Client: Which surface of the target does my nanobody cover? The target is a DUF6795 domain-containing protein from Teredinibacter turnerae, possibly just one domain of it.
Target sequence: MPKNTFAVDCLYSSISGVIRLNGVAAEGATITRTASKAHVRGDVRDETKTEKEGVFYLPAVFERSILSRVLPMEFAVSQKIIVIYEGNEFDLWLGVKRQREENAEAKGQPLVVECRLEEELNQK
Starting nanobody: QVQLVETGGGLVQAGGSLRLSCAASGSDFRSYNMGWFRQAPGKEREFVATILRSDGYPYYADSVKGRFTISRDNGKNMVYLQMHSLKPEDTAIYYCAAKQTIRAGSRKRNDYWGQGTQVTVSS

In silico complex, binder last:
Amino acid sequence: MPKNTFAVDCLYSSISGVIRLNGVAAEGATITRTASKAHVRGDVRDETKTEKEGVFYLPAVFERSILSRVLPMEFAVSQKIIVIYEGNEFDLWLGVKRQREENAEAKGQPLVVECRLEEELNQK
Amino acid sequence: QVQLVETGGGLVQAGGSLRLSCAASGSDFRSYNMGWFRQAPGKEREFVATILRSDGYPYYADSVKGRFTISRDNGKNMVYLQMHSLKPEDTAIYYCAAKQTIRAGSRKRNDYWGQGTQVTVSS
């Protein structure tokens, strides 16, 4: 079998979760996910909206990795997730995925999150 | 402090178009996400559109998606809302807002609001 046909990298694992604001489900919030690689112009971006219970899901994102077959290259994907709700922007996730495998961000476990959008938790 | 002044409101027939402008003065305009909100009589203020400081990406309320376009000009400290296919339910006072990204453990957020401009859409 051609090796380039089956070589894939996971840029983003699937993620599911619940978004709440002050104990109330955040229905209709926009969840935007962005993946960036150092040597690639342009970000990979997808989005979804939360349902009535504040729940959301985004599938895993894959790409073919031909360069990993030729050169020793480090895999590093900058990952960002934001929530837009009622005109406010909230940072949900900032991280770097350094392993090519699905679910590596959480040591092989699916990404399941609960996010509370409250303003500053420790306002001084 | 940031001061925001909205202009461009008025009376327009259903199906018509209007362009709102928001002039910002004071502190660094580029440090804010900019947005438009509206309030009809007897209703809570609702989100219309926002444009992010980071990459200029716009987000819209479902009720205006495809009809309204938000943009910003950081060189002129201006934010615009281009409105097309206006409906009577778009009638409201429209407010420009300057907002910061909300992050856990960050400093208290300071939102700044304009005084609003009236948009009236007749049937």
């Amino acid at each position: 079998m051609p090796k380039n046909t089956f070589a894939v990298d996971c840029l983003y694992s699937s993620i599911s979760g619940v978004i709440r604001l002050n104990g109330v489900a955040a229905e209709g919030a926009t969840i935007t996910r962005t993946a960036s690689k150092a040597h690639v112009r342009g970000d990979v971006r997808d989005e979804t909206k939360t349902e009535k219970e504040g729940v959301f899901y985004l599938p895993a994102v894959f790409e073919r990795s031909i360069l990993s077959r030729v050169l020793p290259m480090e895999f590093a994907v900058s990952q960002k997730i934001i929530v837009i709700y009622e005109g406010n922007e909230f940072d949900l996730w900032l991280g770097v995925k350094r392993q090519r495998e699905e679910n590596a961000e959480a040591k092989g476990q699916p990404l399941v999150v609960e996010c509370r959008l409250e303003e500053e938790l420790n306002q001084k | 402090q940031v001061q925001l002044v909205e202009t461009g409101g008025g009376l327009v027939q259903a199906g018509g178009s209007l362009r709102l402008s928001c002039a910002a003065s004071g502190s660094d305009f580029r440090s804010y996400n900019m947005g438009w909100f509206r309030q009809a009589p007897g209703k809570e203020r609702e989100f219309v559109a926002t444009i992010l400081r980071s990459d200029g990406y716009p987000y819209y309320a479902d009720s205006v998606k495809g009809r309204f376009t938000i943009s910003r000009d950081n060189g002129k400290n201006m934010v615009y809302l281009q409105m097309h296919s206006l409906k009577p339910e778009d009638t409201a006072i429209y407010y420009c807002a300057a907002k910061q990204t909300i992050r856990a453990g960050s400093r208290k957020r300071n939102d700044y609001w304009g005084q609003g401009t009236q948009v009236t859409v007749s049937s």

Consultant: It covers mainly strands. The binder's CDR2 lies over the target's Thr30, Thr32, Arg45 and Ile84, its CDR3 runs along Asn88 to Asp91, and its framework rests on the loop at Glu86 and Gly87. Numbering is sequential along each chain, with no antibody scheme. All structures and outcomes here come from a prediction model's assessment of the interface, and none is confirmed by experiment.

Client: The first round tries S106D in the binder. What happens?

Consultant: It ranks about level with the start, which remains the incumbent, our best design so far. Neither serine nor aspartate at this CDR3 position keeps a steady contact with the target, so the added charge seems to have little to act on.

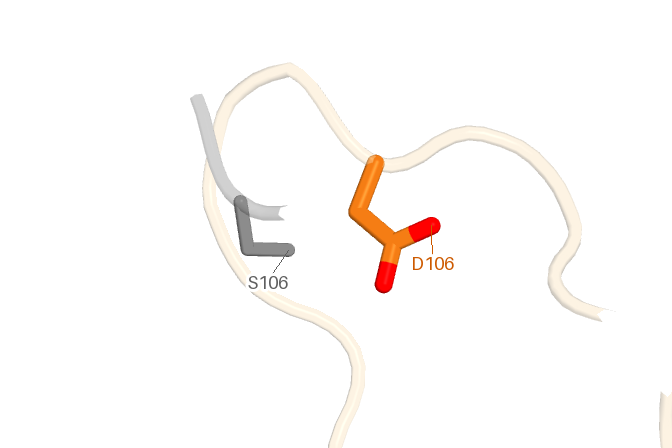
S106D, with no target residue near enough to draw; close-ups show the old side chain in gray, the new in orange and target residues in blue. In every panel, a dashed line is a polar contact in that particular model; the text counts only contacts that most of the models share.

Client: What about Y59V, in CDR2?

Consultant: That ranks lower. The binder's Tyr59 lies against the target's Thr30 and Ile84 and hydrogen-bonds to Thr32. The valine variant has no reliable pose, but a short side chain without a hydroxyl probably cannot do both jobs.

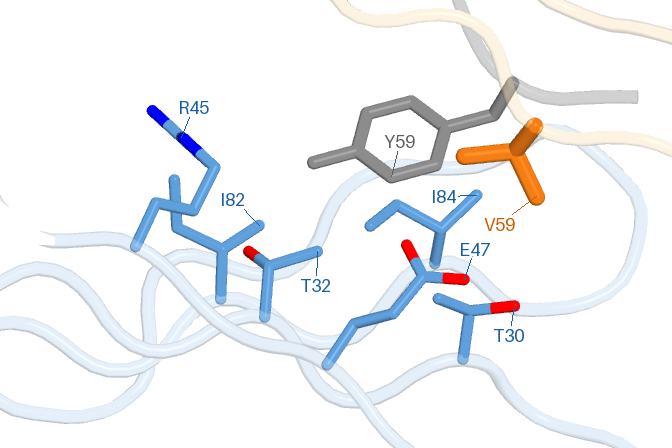
Y59V among the target's Thr30, Thr32 and Ile84.

Client: And N33I, in CDR1?

Consultant: A large predicted loss. The binder's Asn33 hydrogen-bonds to the target's Glu89, which an isoleucine side chain cannot do. The model cannot place this variant with confidence, so I can only infer that the carboxylate needs its polar partner.

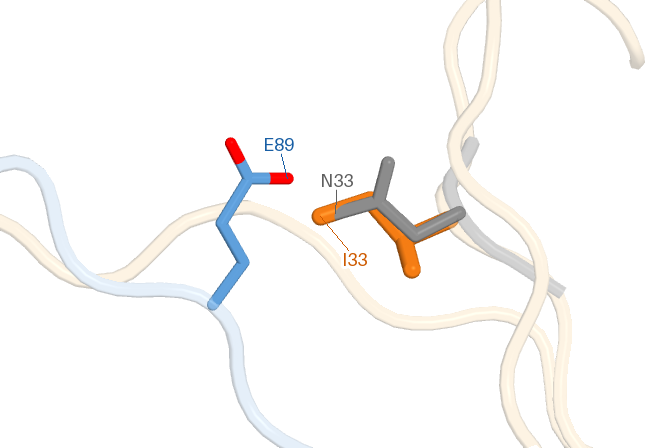
N33I beside the target's Glu89.

Client: Suppose L52W, Y59K and R103E go in together.

Consultant: That design is far less likely to bind, by the model, and its pose is uncertain. In the incumbent, Leu52 rests on the target's Glu89, Tyr59 bridges Thr30, Thr32 and Ile84, and Arg103 forms a salt bridge with Asp91. Added bulk, a lost ring or a reversed charge could each hurt, and this round cannot separate them.

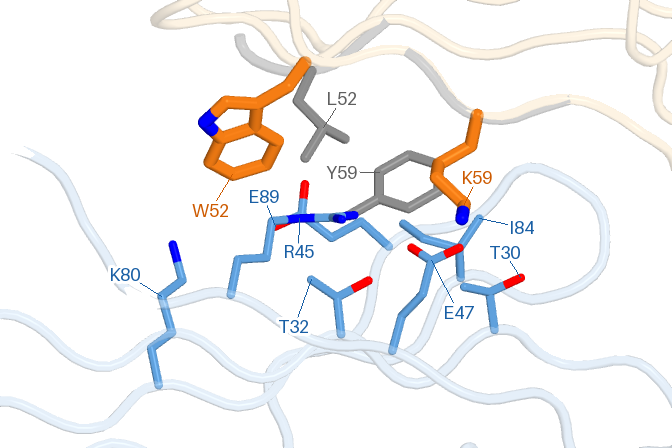
Y59K and L52W, with the target's Thr30, Thr32, Ile84 and Glu89.

Client: How do R103Y, S106F and R109L fare, all in CDR3?

Consultant: They rank lower, with no dependable pose. Of the binder residues replaced, only Arg103 has a steady target contact, so losing its salt bridge to Asp91 is a plausible cause. The other replacements could also disturb the loop.

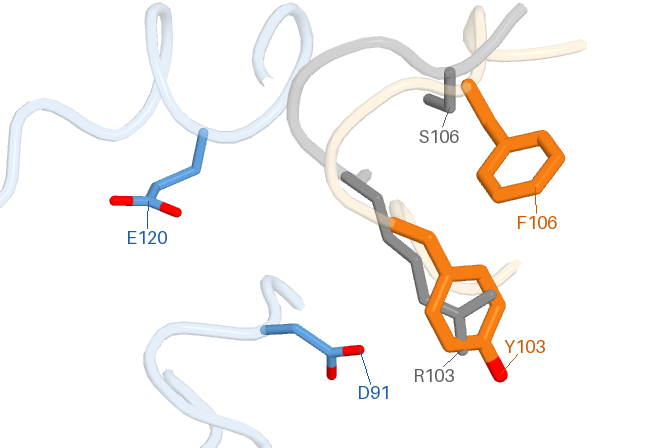
R103Y and S106F near the target's Asp91 and Glu120.

Client: What does Y57F do?

Consultant: It is predicted to bind more weakly. Tyr57, in the binder's CDR2, leans on the target's Arg45. Phenylalanine keeps the ring and drops the hydroxyl, suggesting that a polar group helps here, although no trustworthy pose shows how.

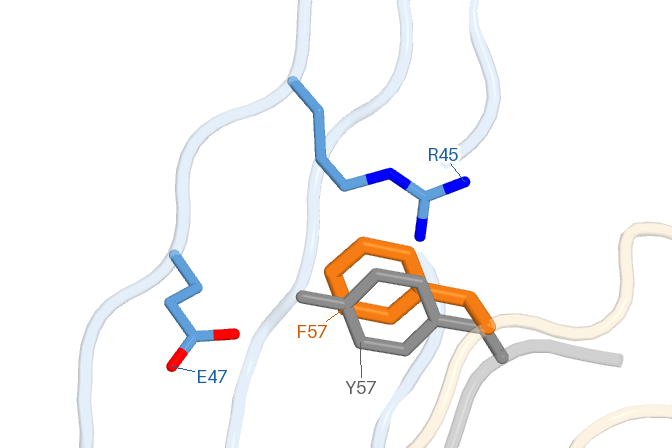
Y57F near the target's Arg45 and Glu47.

Client: And T101N, in CDR3?

Consultant: It ranks higher and becomes the incumbent. Like threonine, the binder's new Asn101 touches and hydrogen-bonds to the target's Glu89, while Arg103 stops packing against Asp91. The amide may suit this acidic patch better, but the contacts do not explain the gain.

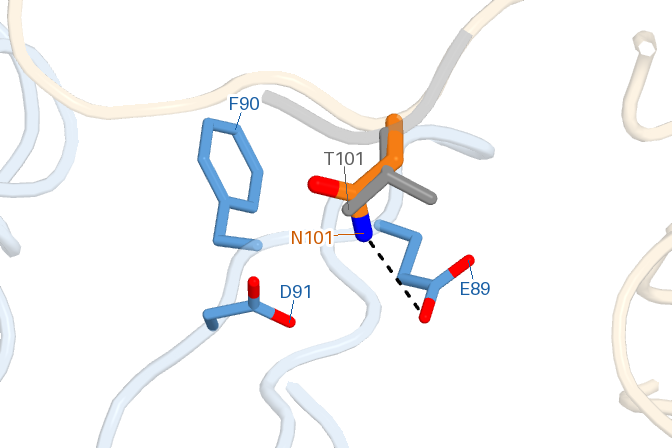
T101N alongside the target's Glu89, Phe90 and Asp91.

Client: With Asn101 in place, what about Y57R?

Consultant: There is no clear predicted change, so the incumbent stays. Arginine lies against the target's Arg45 as tyrosine does, but brings like charges together. Meanwhile the binder's Leu52 gains contact with the target's Ile84, and these effects may offset each other.

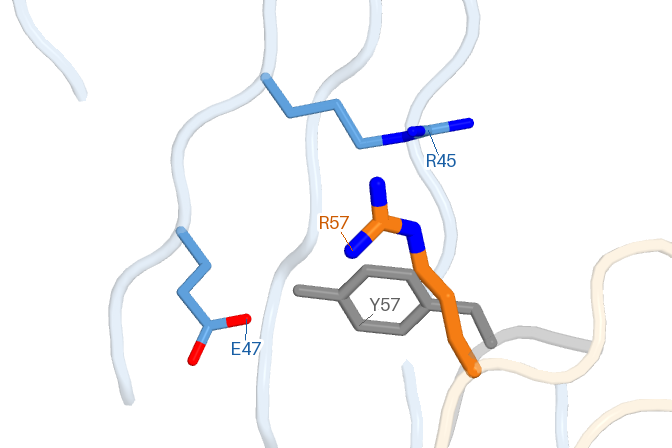
Y57R near the target's Arg45 and Glu47.

Client: What comes of Y59W?

Consultant: It is far inferior by the score. In the incumbent, Tyr59 fits against the target's Thr30, Thr32 and Ile84, hydrogen-bonding to Thr32. Tryptophan is bulkier and lacks the hydroxyl, and the model settles on no pose for it. Being aromatic is apparently not enough.

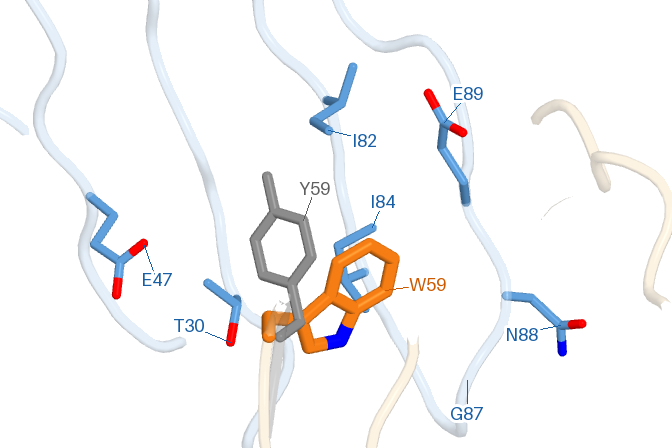
Y59W with the target's Thr30, Glu47, Ile82 and Ile84.

Client: How about N101D?

Consultant: The model predicts much weaker binding and leaves the placement unresolved. The binder's Asn101 hydrogen-bonds to the target's Glu89. Aspartate has nearly the same shape, but it cannot ordinarily donate that bond and would put negative charge near Glu89 and Asp91. That reading fits the better showing of threonine and asparagine, both neutral donors.

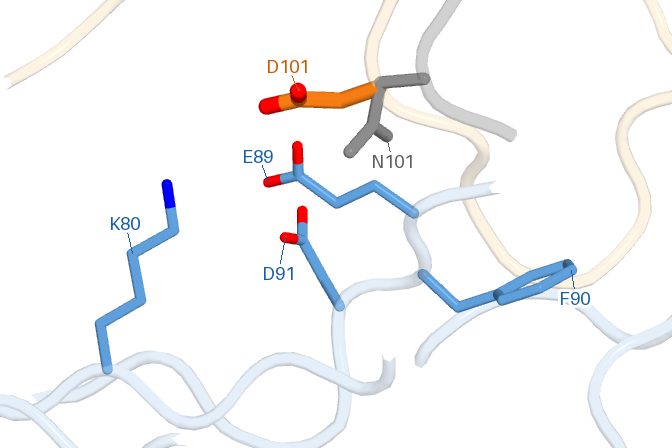
N101D near the target's Lys80, Glu89, Phe90 and Asp91.

Client: What if T50I, Y57H and A104R are combined?

Consultant: That is a predicted gain, and the incumbent takes all three. The binder's Ile50, like threonine, only grazes the target's Ile84 and Gly87. His57 still lies against the target's Arg45 and adds a hydrogen bond to it, though the binder's Asp55 loses its salt bridge there. Where Ala104 touches the target's Glu120 and Leu121, Arg104 contacts Glu120 and adds a backbone hydrogen bond. The new polar contacts may help, but no replacement can be credited alone.

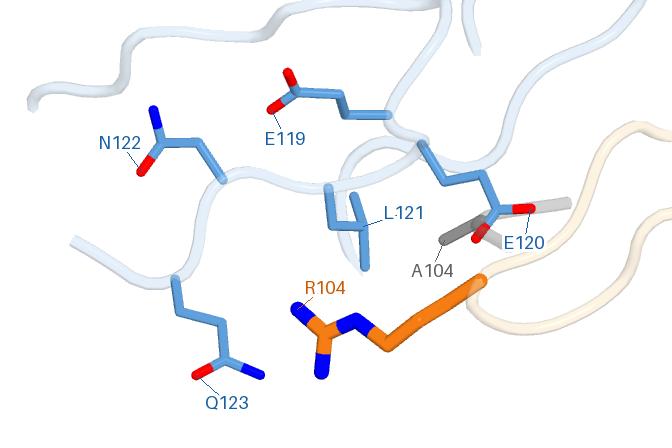
A104R beside the target's Glu119, Glu120 and Leu121.

Client: And R103A, R104Y and G105R together?

Consultant: They rank lower, so the incumbent holds. The binder's Arg103 only brushes the target's Asp91 and Glu120 here, and alanine just brushes Leu121. Tyr104 gives up arginine's hold on Glu120, while Arg105 reaches Glu118 in place of glycine's faint touch on Glu120. That new contact seems not to compensate, though the blame cannot be divided.

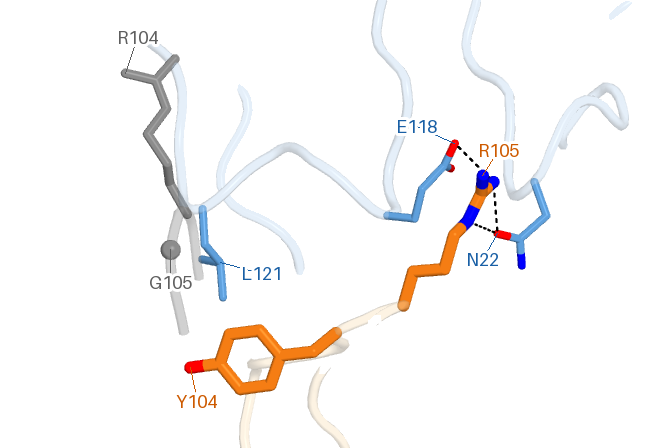
G105R and R104Y near the target's Asn22, Glu118 and Leu121.

Client: What does I102K do, in CDR3?

Consultant: It is predicted to bind more tightly and becomes the incumbent. Lysine keeps isoleucine's packing on the target's Asn88 and Phe90 and the main-chain hydrogen bond with Glu89. The differences lie next door: the binder's Asn101 and Arg103 now touch Phe90, and Arg103 hydrogen-bonds to the backbone of Asp91. The loop may sit more snugly, and positive charge may suit this acidic region, although lysine itself shows no salt bridge.

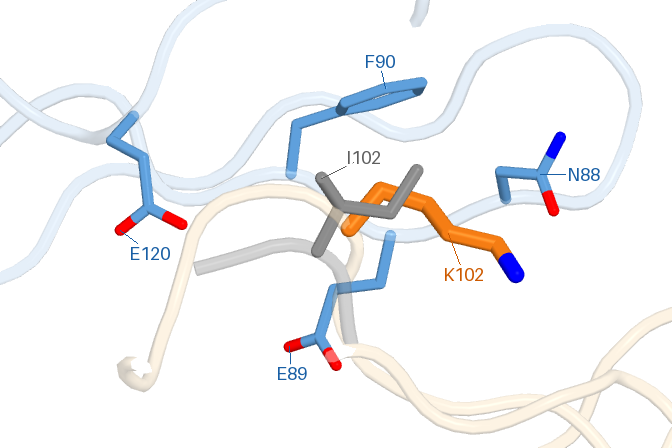
I102K with the target's Asn88, Glu89, Phe90 and Glu120.

Client: How does Y59D fare on that design?

Consultant: It ranks far lower. The binder's Tyr59 now hydrogen-bonds to the target's Thr32 and Arg45, besides touching Thr30 and Ile84. Aspartate bonds to Thr30 and still touches Ile84, but loses both of tyrosine's hydrogen bonds, probably for lack of reach. The binder's His57 gains a bond to Glu47, while its Arg103 loses those to the backbone of Arg116 and Leu121.

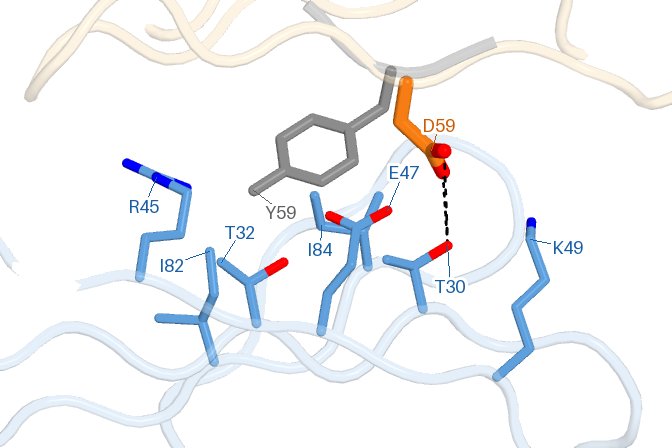
Y59D among the target's Thr30, Thr32, Arg45 and Ile84.

Client: And Y59E?

Consultant: Another large predicted loss. Glutamate touches the target's Thr30 and Ile84 and bonds to Thr30, but misses Thr32 and Arg45 and sits near negatively charged Glu47. It forms a salt bridge with the target's Lys49 as the binder's Asp62 loses its own, which looks like a mere trade. The binder's Ile50 gains contact with Gly87, apparently to little benefit.

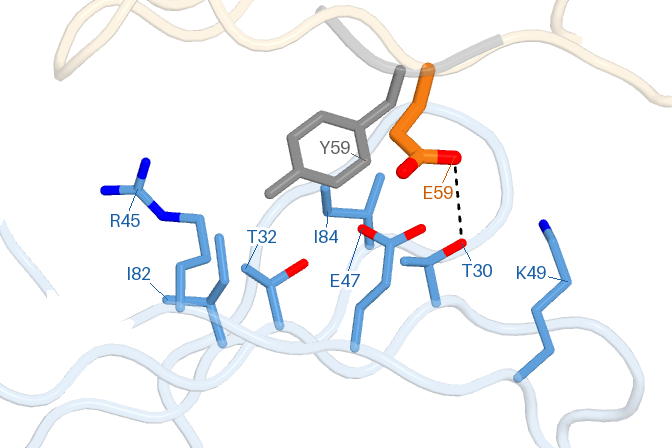
Y59E with the target's Thr30, Glu47, Lys49 and Ile84.

Client: What about R103L?

Consultant: It is inferior by the score. In the incumbent, Arg103 lies against the target's Phe90, Leu117 and Leu121 and hydrogen-bonds to the backbone of Asp91, Arg116, Glu119 and Leu121. Leucine holds no steady contact, and the binder's Asn101 loses its touch on Phe90 and a bond to Asp91. The binder's Arg104 shifts onto Leu121 and away from Lys80. Arginine's length and polar tip appear to matter even among hydrophobic neighbours.

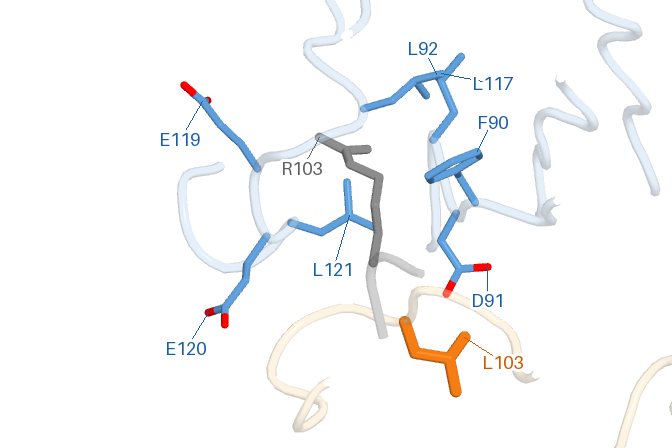
R103L near the target's Phe90, Asp91, Leu117 and Leu121.

Client: Which design comes out best overall?

Consultant: The one carrying T50I, Y57H, T101N, I102K and A104R. It ranks far higher than the start, with a confidently predicted interface.
Final nanobody: QVQLVETGGGLVQAGGSLRLSCAASGSDFRSYNMGWFRQAPGKEREFVAIILRSDGHPYYADSVKGRFTISRDNGKNMVYLQMHSLKPEDTAIYYCAAKQNKRRGSRKRNDYWGQGTQVTVSS

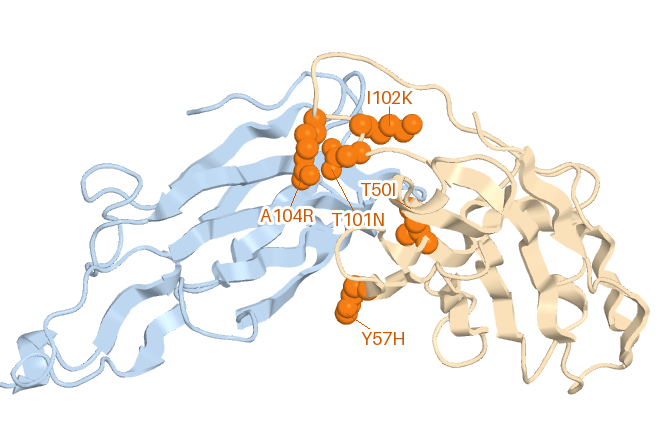
The final complex, with the target pale blue, the binder pale orange and side chains that differ from the start as orange spheres.

Client: So what does this target want from a binder?

Consultant: The predictions favor neutral hydrogen-bond donors facing the target's Glu89, as the binder's Asn33 and Asn101 are, and positive side chains along CDR3. Lys102 packs on the target's Asn88 and Phe90, Arg103 reaches backbone groups around Leu117, and Arg104 ends up in a salt bridge with Asp91, though it is never tested alone.

In CDR2, they favor Tyr59, whose ring and hydroxyl span the target's Thr30, Thr32, Arg45 and Ile84, and a side chain able to hydrogen-bond at binder position 57, beside Arg45. The framework's Phe37 and Phe47 cover the target's Gly87 but go untested.

They argue against isoleucine at binder position 33, phenylalanine at 57, aspartate at 101, leucine at 103, and every replacement tried for Tyr59, whether smaller, larger or charged.